The starting design was a 122-residue nanobody modelled against a heme NO-binding domain-containing protein from Pseudomonadota. All structures and binding outcomes described here were computed rather than measured.

Target sequence: MKGIIFVELLHFMDEQLGEAGTEQVIDRAALSHDAAFTGVGNYPSQDAEALVTAGSELTGIETGALCEAFGRFLLLQFEKKYPHLLRHYHCARDLLDHVGSHIHEEVKAIHPGATPPDVTTEECEDGYRVVYRSHRHFAHIACGLIQQCLAFYGEDSQVEWEPGSTPQHASFVIRSSIFEENA

Starting nanobody: QVQLVESGGGMVQPGGSLRLSCAASGFTFRYYLMSWVRRAPGKGPEWVSTISGNGGSTYYADSVKGRFTISRDNAKNTLYLQMNSLKPEDTALYYCARTPLPGPYSLGGRYWGQGTQVTVSS

Folding the sequences together gives this model.
């Protein structure tokens, strides 16, 4: 897992807890290194799970809620750094349709050696489905990224977990509100 | 520069209603969860309500469920709190906040307005 994700995770923790709170999270996570992440380094995804678990234990916030908030934060950071990528698309679905086919090349161009998740879209009666597959247990982060993506494009659609979803393999149904009229 | 300006507070009798507004500027309003937080005299801050960036999800503290309604108008960069059936225990300084998390966790946000006073007394 690329070090830039860990740098952003610690930045997120600073925003939530302040620097003293982040130090308590690091101490509780008991990593094999003093959380000296570099953006160009590679680190086990278990380090991210340990940081989130420690944050959850210290605050009483569920790990899923922390991960969703981090996913929203990540997309905000991504928009700041790479604004032209998001502005290329006209709606959230257009971006999400392209993620599975382009994310590997674009992420590798920015962060060589990255292994992004497999994300695909499917039609369904009530809207569309986004399917997340990864060896990492971060489907809640993907959920947060999707939520923030909808916010960027000004869409009031709801994101719902389908039954049977797991942190490694989740399906999200994107539905418009009852009173929304599509063009 | 992030700015949040609350208005609409005042004095009201028990059972009355008020509508609070928060004008937001200096950031892209629709991107962020927004919360109402209150501080009663002599007490710490208490989370009241949160609304998602697109307005699609709303959250309420148990103490205000069914009486308060959070809403936003992203075209006007404005957050609202409709407060009905007001009680003396609702007396507080009410703050608009930009927050990354819903619920009680909103108290950790760093962007708050100056507050608007709500006083409920006979």
């Amino acid at each position: 897992m690329k070090g830039i994700i860990f740098v952003e995770l610690l930045h997120f923790m600073d925003e939530q807890l302040g620097e003293a709170g982040t130090e308590q999270v690091i101490d509780r996570a008991a990593l094999s290194h003093d959380a000296a992440f570099t953006g160009v380094g590679n680190y086990p995804s278990q380090d991210a799970e340990a940081l989130v678990t420690a944050g959850s234990e210290l605050t009483g916030i569920e790990t899923g809620a922390l991960c969703e908030a981090f996913g929203r934060f990540l997309l905000l950071q991504f928009e700041k750094k790479y604004p032209h990528l998001l502005r290329h698309y006209h709606c959230a679905r257009d971006l999400l349709d392209h993620v599975g086919s382009h994310i590997h090349e674009e992420v590798k161009a920015i962060h060589p050696g990255a292994t992004p998740p497999d994300v695909t879209t499917e039609e369904c009666e009530d809207g569309y489905r986004v399917v997340y597959r990864s060896h990492r247990h971060f489907a809640h982060i993907a959920c947060g990224l999707i939520q923030q993506c909808l916010a960027f494009y000004g869409e009031d659609s709801q994101v719902e977990w389908e039954p049977g979803s797991t942190p490694q393999h989740a399906s999200f149904v994107i539905r418009s509100s009852i009173f929304e009229e599509n063009a | 520069q992030v700015q949040l300006v609350e208005s609409g507070g005042g004095m009201v009798q028990p059972g009355g209603s008020l509508r609070l507004s928060c004008a937001a500027s200096g950031f892209t309003f629709r991107y962020y969860l927004m919360s109402w937080v209150r501080r009663a005299p002599g007490k710490g801050p208490e989370w009241v309500s949160t609304i998602s960036g697109n307005g699609g999800s709303t959250y309420y503290a148990d103490s205000v469920k069914g009486r308060f309604t959070i809403s936003r108008d992203n075209a006007k960069n404005t957050l609202y709190l409709q407060m009905n059936s007001l009680k003396p225990e609702d007396t507080a300084l009410y703050y608009c906040a930009r927050t990354p998390l819903p619920g009680p966790y909103s108290l950790g946000g760093r962007y708050w307005g100056q507050g608007t006073q709500v006083t409920v007394s006979s």

Residues are numbered sequentially along each chain, without an antibody numbering scheme. The nanobody sat on a mostly helical surface, using all three binding loops (CDRs). CDR1 lay against target Arg72, Leu76 and the stretch from Gln148 to Phe152. CDR2 reached target Glu155 to Gln158, while CDR3 met target Gln16, Ile61, Ala69 and Arg72.

## Variant 1: Leu33Tyr

Leu33 in CDR1, which rested against target Arg72, was changed to tyrosine. The predicted verdict was an improved binder. Tyr33 leaned on the same arginine, and its flat ring may have offered that long side chain a broader surface. This variant became the working design.

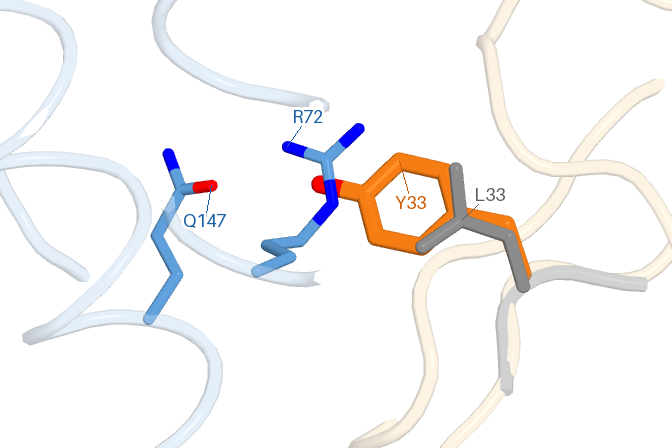
Leu33Tyr beside target Arg72 and Gln147, with the old side chain in gray, the new one in orange and target residues in blue. Throughout, dashed lines are the polar contacts of just the one model drawn; some don't hold up in repeat predictions, and the text doesn't count them.

## Variant 2: Arg30Ser

Arg30 in CDR1 hydrogen-bonded to the backbone of target Ala151 and Phe152. For Arg30Ser, the model expected binding to fall. The serine could not be placed reliably, but was probably too short to make those bonds, which this version of the interface may have needed. Arg30 stayed.

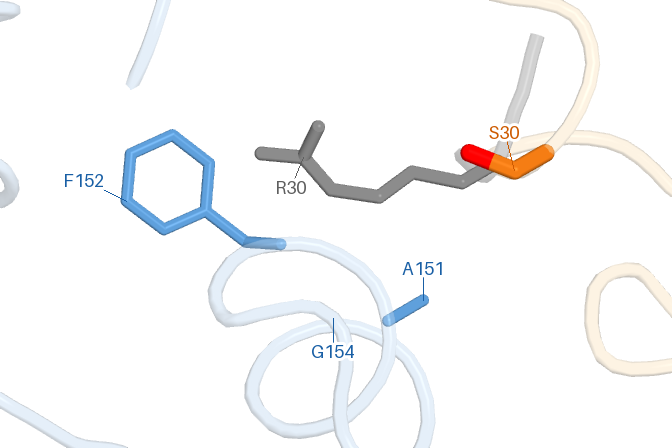
Arg30Ser near target Ala151, Phe152 and Gly154.

## Variant 3: Pro100Gln

Pro100 in CDR3 lay against target Gln16, and its backbone hydrogen-bonded to target Arg72. With Pro100Gln, predicted binding improved. The backbone now bonded to both residues, and the binder's Thr99 gained a hydrogen bond to Gln16, with Leu101 packing alongside. Proline lacks a backbone NH and restricts loop shape, so replacing it plausibly let this segment engage Gln16. The change was kept.

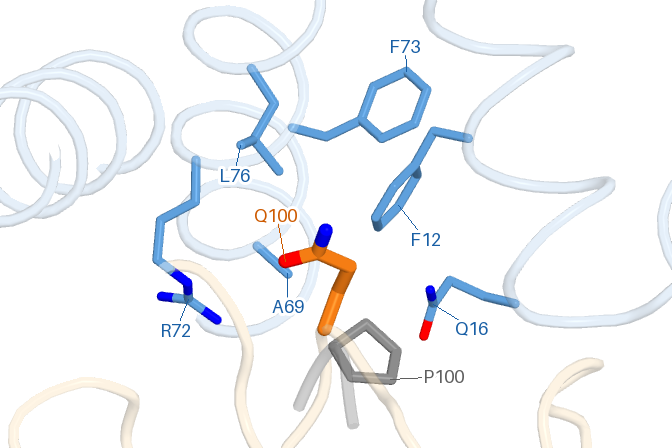
Pro100Gln among target Gln16, Arg72, Phe73 and Leu76.

## Variant 4: Gln100Leu

The new Gln100, which held target Gln16 and Arg72 through its backbone, was changed to leucine. The model judged this a better binder. Leu100 preserved those bonds and nestled against target Arg72, Phe73 and Leu76. A nonpolar side chain likely suited this greasy helical patch better than an amide did. Leu100 joined the working design.

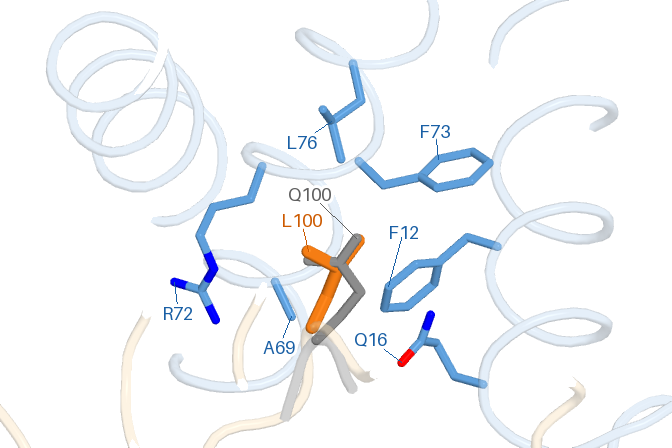
Gln100Leu among target Gln16, Arg72, Phe73 and Leu76.

## Variant 5: Tyr33Arg

By now Tyr33 both rested on target Arg72 and hydrogen-bonded to it. For Tyr33Arg, binding was expected to drop. Arg33 found no lasting partner, and backbone bonds from Tyr31 to target Gln148 and from Leu100 to target Arg72 disappeared, although the binder's Arg98 gained a salt bridge with target Glu15. Repulsion between Arg33 and Arg72 was a likely cause. Tyr33 remained.

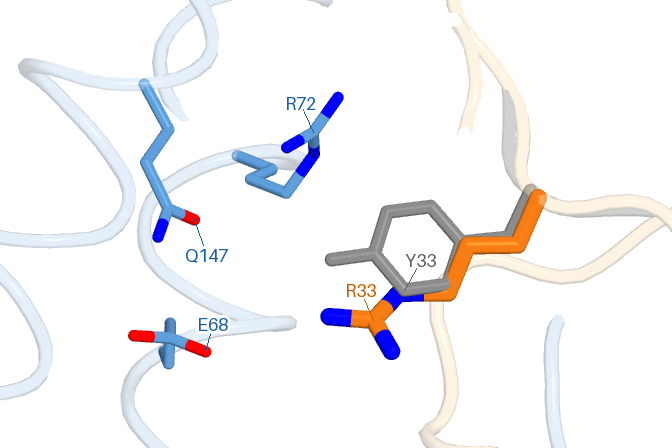
Tyr33Arg beside target Glu68, Arg72 and Gln147.

## Variant 6: Thr99Gln

Thr99 in CDR3 hydrogen-bonded to target Gln16. With Thr99Gln, modelled binding worsened. The glutamine only grazed Gln16, and new packing of the binder's Leu101 on target Leu66 and Ala69 did not compensate. Both side chains are polar, so threonine's short, branched shape probably mattered for positioning the bond. Thr99 was retained.

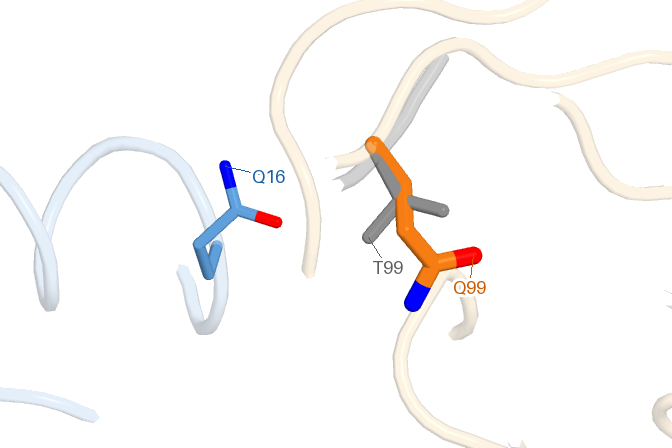
Thr99Gln next to target Gln16.

## Variant 7: Tyr32Met

Tyr32 in CDR1, which sat against target Leu76, was changed to methionine. The computed verdict was an impaired binder. Met32 made only faint contact with Leu76, suggesting that a flexible hydrophobic chain could not stand in for a broad, rigid ring. The working design kept Tyr32.

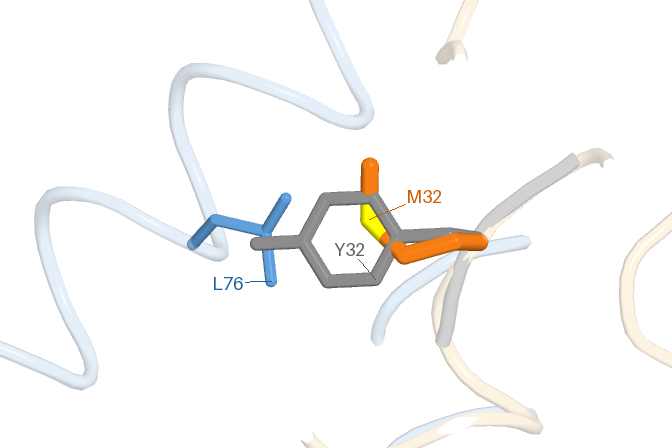
Tyr32Met next to target Leu76.

## Variant 8: Leu107Gly

Leu107 in CDR3 had no consistent contact with the target. For Leu107Gly, the model expected binding to rise sharply. Gly107 itself only brushed target Gln16 and Leu17, but the binder's Tyr105 now packed against Leu17. These contacts hardly explained so large an effect; removing bulk or freeing the backbone may have let the loop settle better. The change was carried forward.

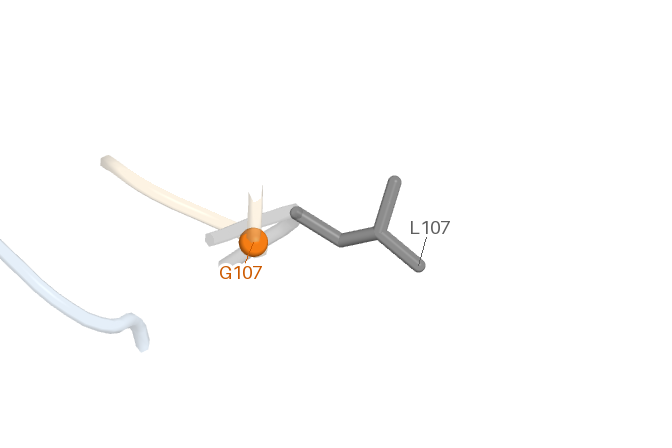
Leu107Gly, with no target residue close enough to be drawn.

## Variant 9: Gly103Asp

Gly103 in CDR3 lightly touched target Ile61. With Gly103Asp, predicted binding became far worse. Asp103 was just as loosely engaged, while the binder's Pro102 lost its packing on Ile61 and Leu101 picked up target Ala69. The loop may have needed glycine's flexibility, or a charge may have been costly beside the nonpolar isoleucine. Gly103 stayed.

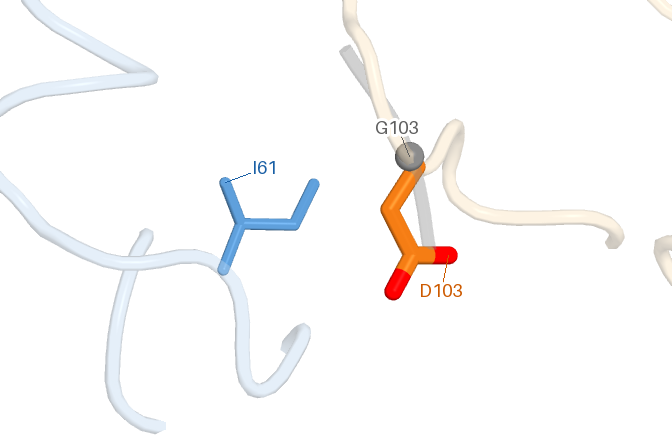
Gly103Asp next to target Ile61.

## Variant 10: Tyr31Leu

Tyr31 in CDR1 covered target Leu76, Ala151 and Phe152, with a backbone hydrogen bond to target Gln148. The Tyr31Leu variant was predicted to be an equivalent binder. Leucine reproduced all these contacts, so hydrophobic bulk seemed sufficient here, with or without a ring. The working design was unchanged.

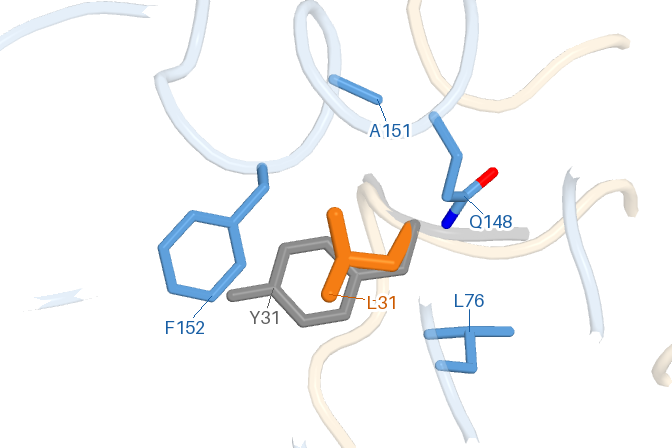
Tyr31Leu among target Leu76, Gln148, Ala151 and Phe152.

## Variant 11: Arg30Ser

Arg30 still bonded to the backbone of target Ala151 and Phe152, and now also lay against target Gly154. For Arg30Ser in this working design, the model expected binding to hold. Ser30 scarcely reached Ala151, while the binder's Tyr111 gained contact with target Glu15. The same change had been harmful earlier; perhaps CDR3, now carrying Leu100 and Gly107, made the interface less dependent on the arginine. Arg30 was left in place.

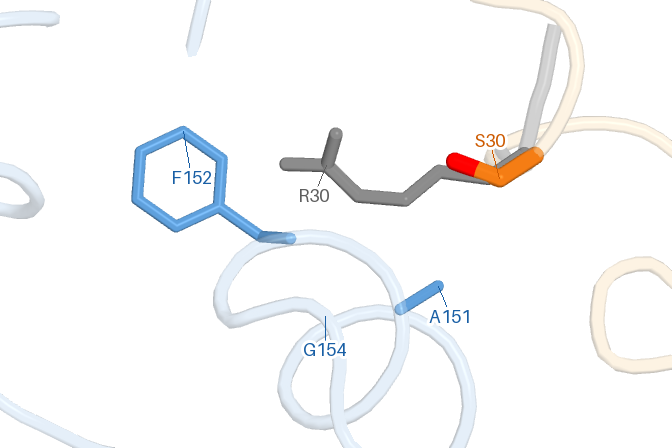
Arg30Ser beside target Ala151, Phe152 and Gly154.

## Variant 12: Asn54Arg

Asn54 in CDR2 by now only skimmed target Glu155 to Gln158. With Asn54Arg, computed binding weakened. Arg54 packed against target Asp156 and hydrogen-bonded to the backbone of target Ser157, so the contacts did not explain the decline. No salt bridge appeared despite the acidic neighbours. The change was dropped.

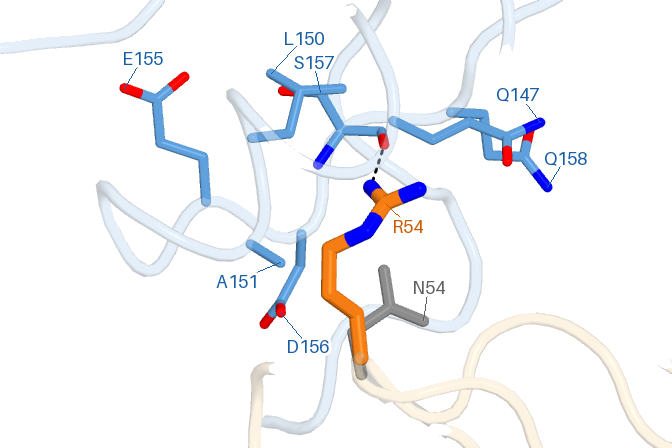
Asn54Arg near target Glu155, Asp156, Ser157 and Gln158.

## Variant 13: Gly108Leu

Gly108 in CDR3, joined to target Gly18 by a hydrogen bond between their backbones, was changed to leucine. The predicted verdict was a comparable binder. Leu108 made no stable contact, but the binder's Tyr105 gained a hydrogen bond to the backbone of target Leu17, possibly offsetting the loss. Gly108 remained.

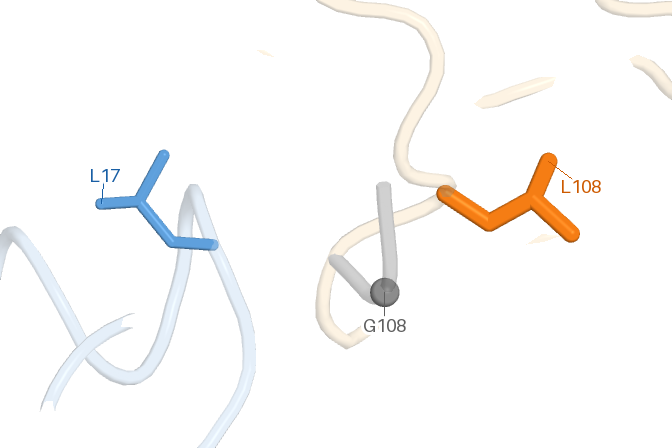
Gly108Leu near target Leu17.

## Variant 14: Tyr32Val

Tyr32 still rested on target Leu76. For Tyr32Val, the model expected binding to fall steeply. The valine's placement was uncertain, so no new contacts could be read. Taken with the methionine result, this suggested that the position needed tyrosine's reach and flat surface, and short, branched valine offered neither. Tyr32 stayed.

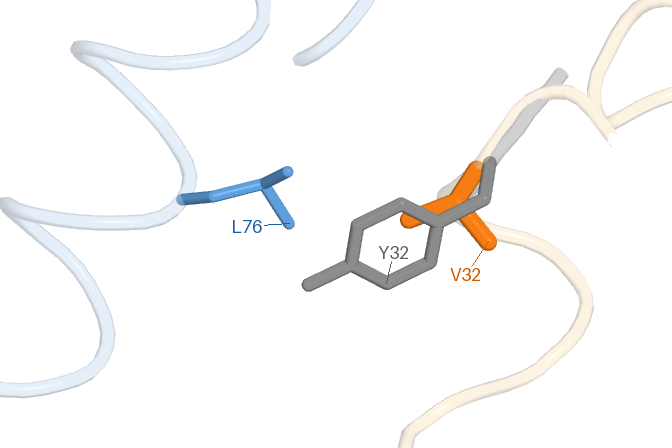
Tyr32Val next to target Leu76.

## Variant 15: Asn54Ser

Asn54 remained in loose contact with target Glu155 to Gln158. With Asn54Ser, predicted binding held. Ser54 sat against target Asp156. This edge of the interface seemed to accommodate small, neutral polar residues more readily than a long, charged arginine. The working design kept Asn54.

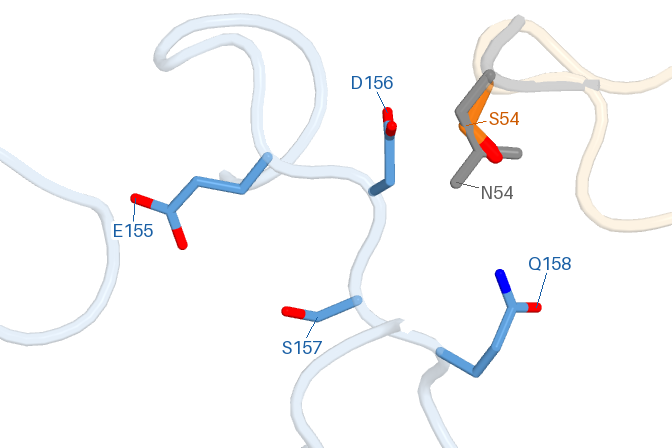
Asn54Ser near target Glu155, Asp156, Ser157 and Gln158.

## Variant 16: Leu100Asn

Leu100 packed against target Gln16, Arg72, Phe73 and Leu76, with backbone bonds to Gln16 and Arg72. The model judged the Leu100Asn variant a poorer binder. Asn100 kept the bonds and the Gln16 contact but lost the remaining packing. Since asparagine is close to leucine in size, its polarity was the likely problem, as with glutamine earlier. Leu100 was retained.

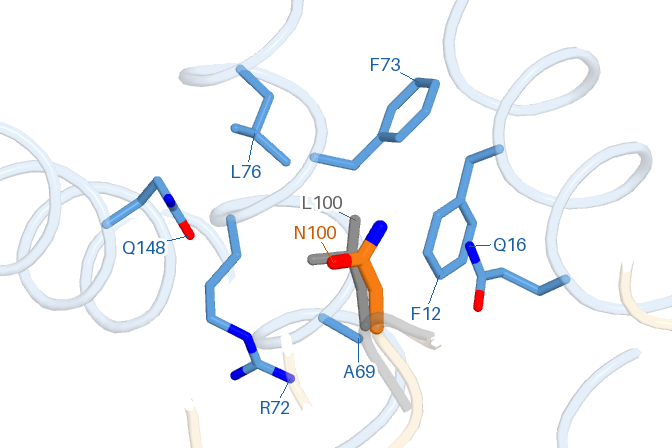
Leu100Asn among target Gln16, Arg72, Phe73 and Leu76.

## Variant 17: Leu100Gly

Leu100Gly removed the side chain lying against target Gln16, Arg72, Phe73 and Leu76. Binding was expected to drop sharply. The backbone bonds survived, but all packing at this position vanished. The binder's Pro102 also came away from target Ile61, while Asn54 gained a bond to the backbone of target Glu155. An uncovered hydrophobic patch, and perhaps a looser loop, could explain why glycine fared worse than asparagine. Leu100 stayed.

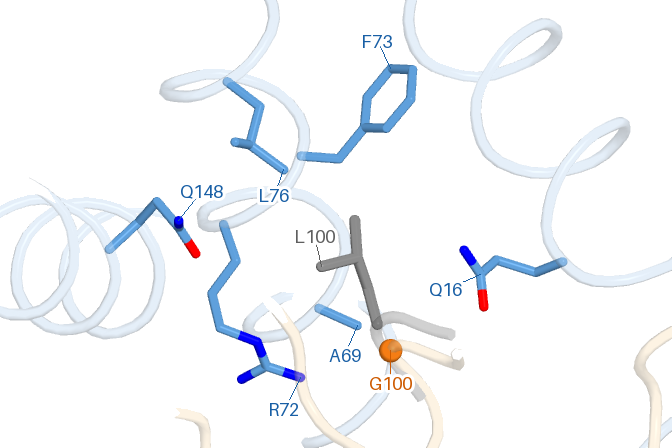
Leu100Gly among target Gln16, Arg72, Phe73 and Leu76.

## Variant 18: Pro102Glu

Pro102 in CDR3 leaned on target Ile61. With Pro102Glu, modelled binding stayed about level. Glu102 instead touched target Ala65 and came close to the like charge of target Glu68. Meanwhile, target Glu15 gained a salt bridge with the binder's Arg98 and packing from its Tyr111. Gains and losses may have cancelled, and the proline's contact appeared dispensable. The change was not kept.

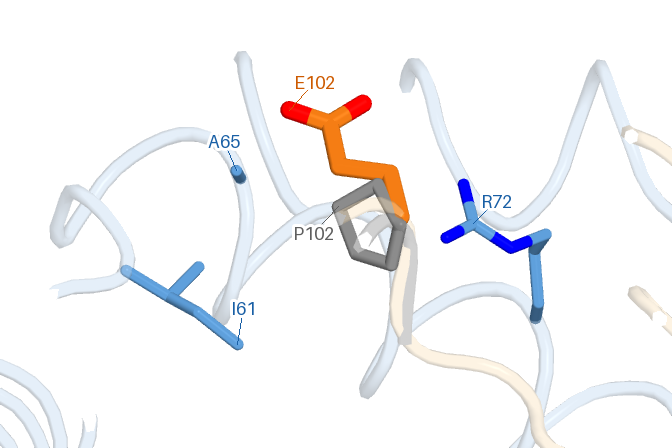
Pro102Glu near target Ile61, Ala65 and Arg72.

## The best design and what this target wants

The best design carried Leu33Tyr, Pro100Leu (by way of glutamine) and Leu107Gly. It was predicted to bind far better than the start, with a confidently modelled interface.

Best design: QVQLVESGGGMVQPGGSLRLSCAASGFTFRYYYMSWVRRAPGKGPEWVSTISGNGGSTYYADSVKGRFTISRDNAKNTLYLQMNSLKPEDTALYYCARTLLPGPYSGGGRYWGQGTQVTVSS

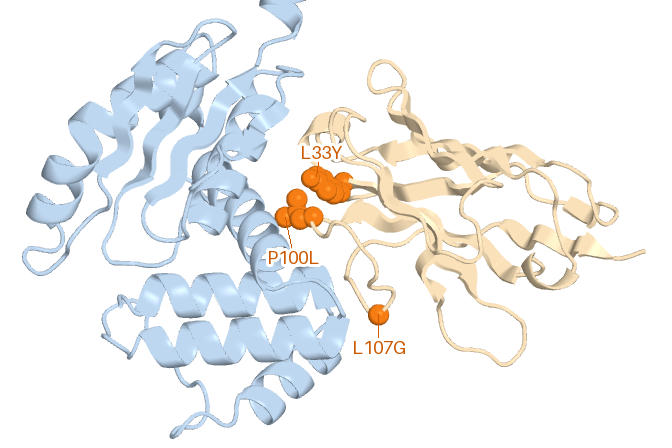
The whole final complex, with the target in pale blue, the binder in pale orange and side chains that differ from the start as orange spheres.

The predictions favor a binder that covers the target's helical patch of Arg72, Phe73 and Leu76. Leucine did this best among the residues tried at binder position 100, combining nonpolar packing with backbone bonds to target Gln16 and Arg72. In CDR1, they favor tyrosine at 32 against target Leu76 and at 33 against target Arg72, while either tyrosine or leucine served at 31. In CDR3, they favor threonine at 99 for its bond to target Gln16, and glycine at 103 and 107, probably for the sake of loop shape.

There was more freedom at binder positions 102 and 108, position 54 accepted serine, and Arg30 became replaceable in the later working design. The predictions argue against arginine at 33 or 54, methionine or valine at 32, glutamine at 99, aspartate at 103 and leucine at 107. At position 100, they disfavor proline, polar amides and glycine, none of which covered the hydrophobic patch as leucine did.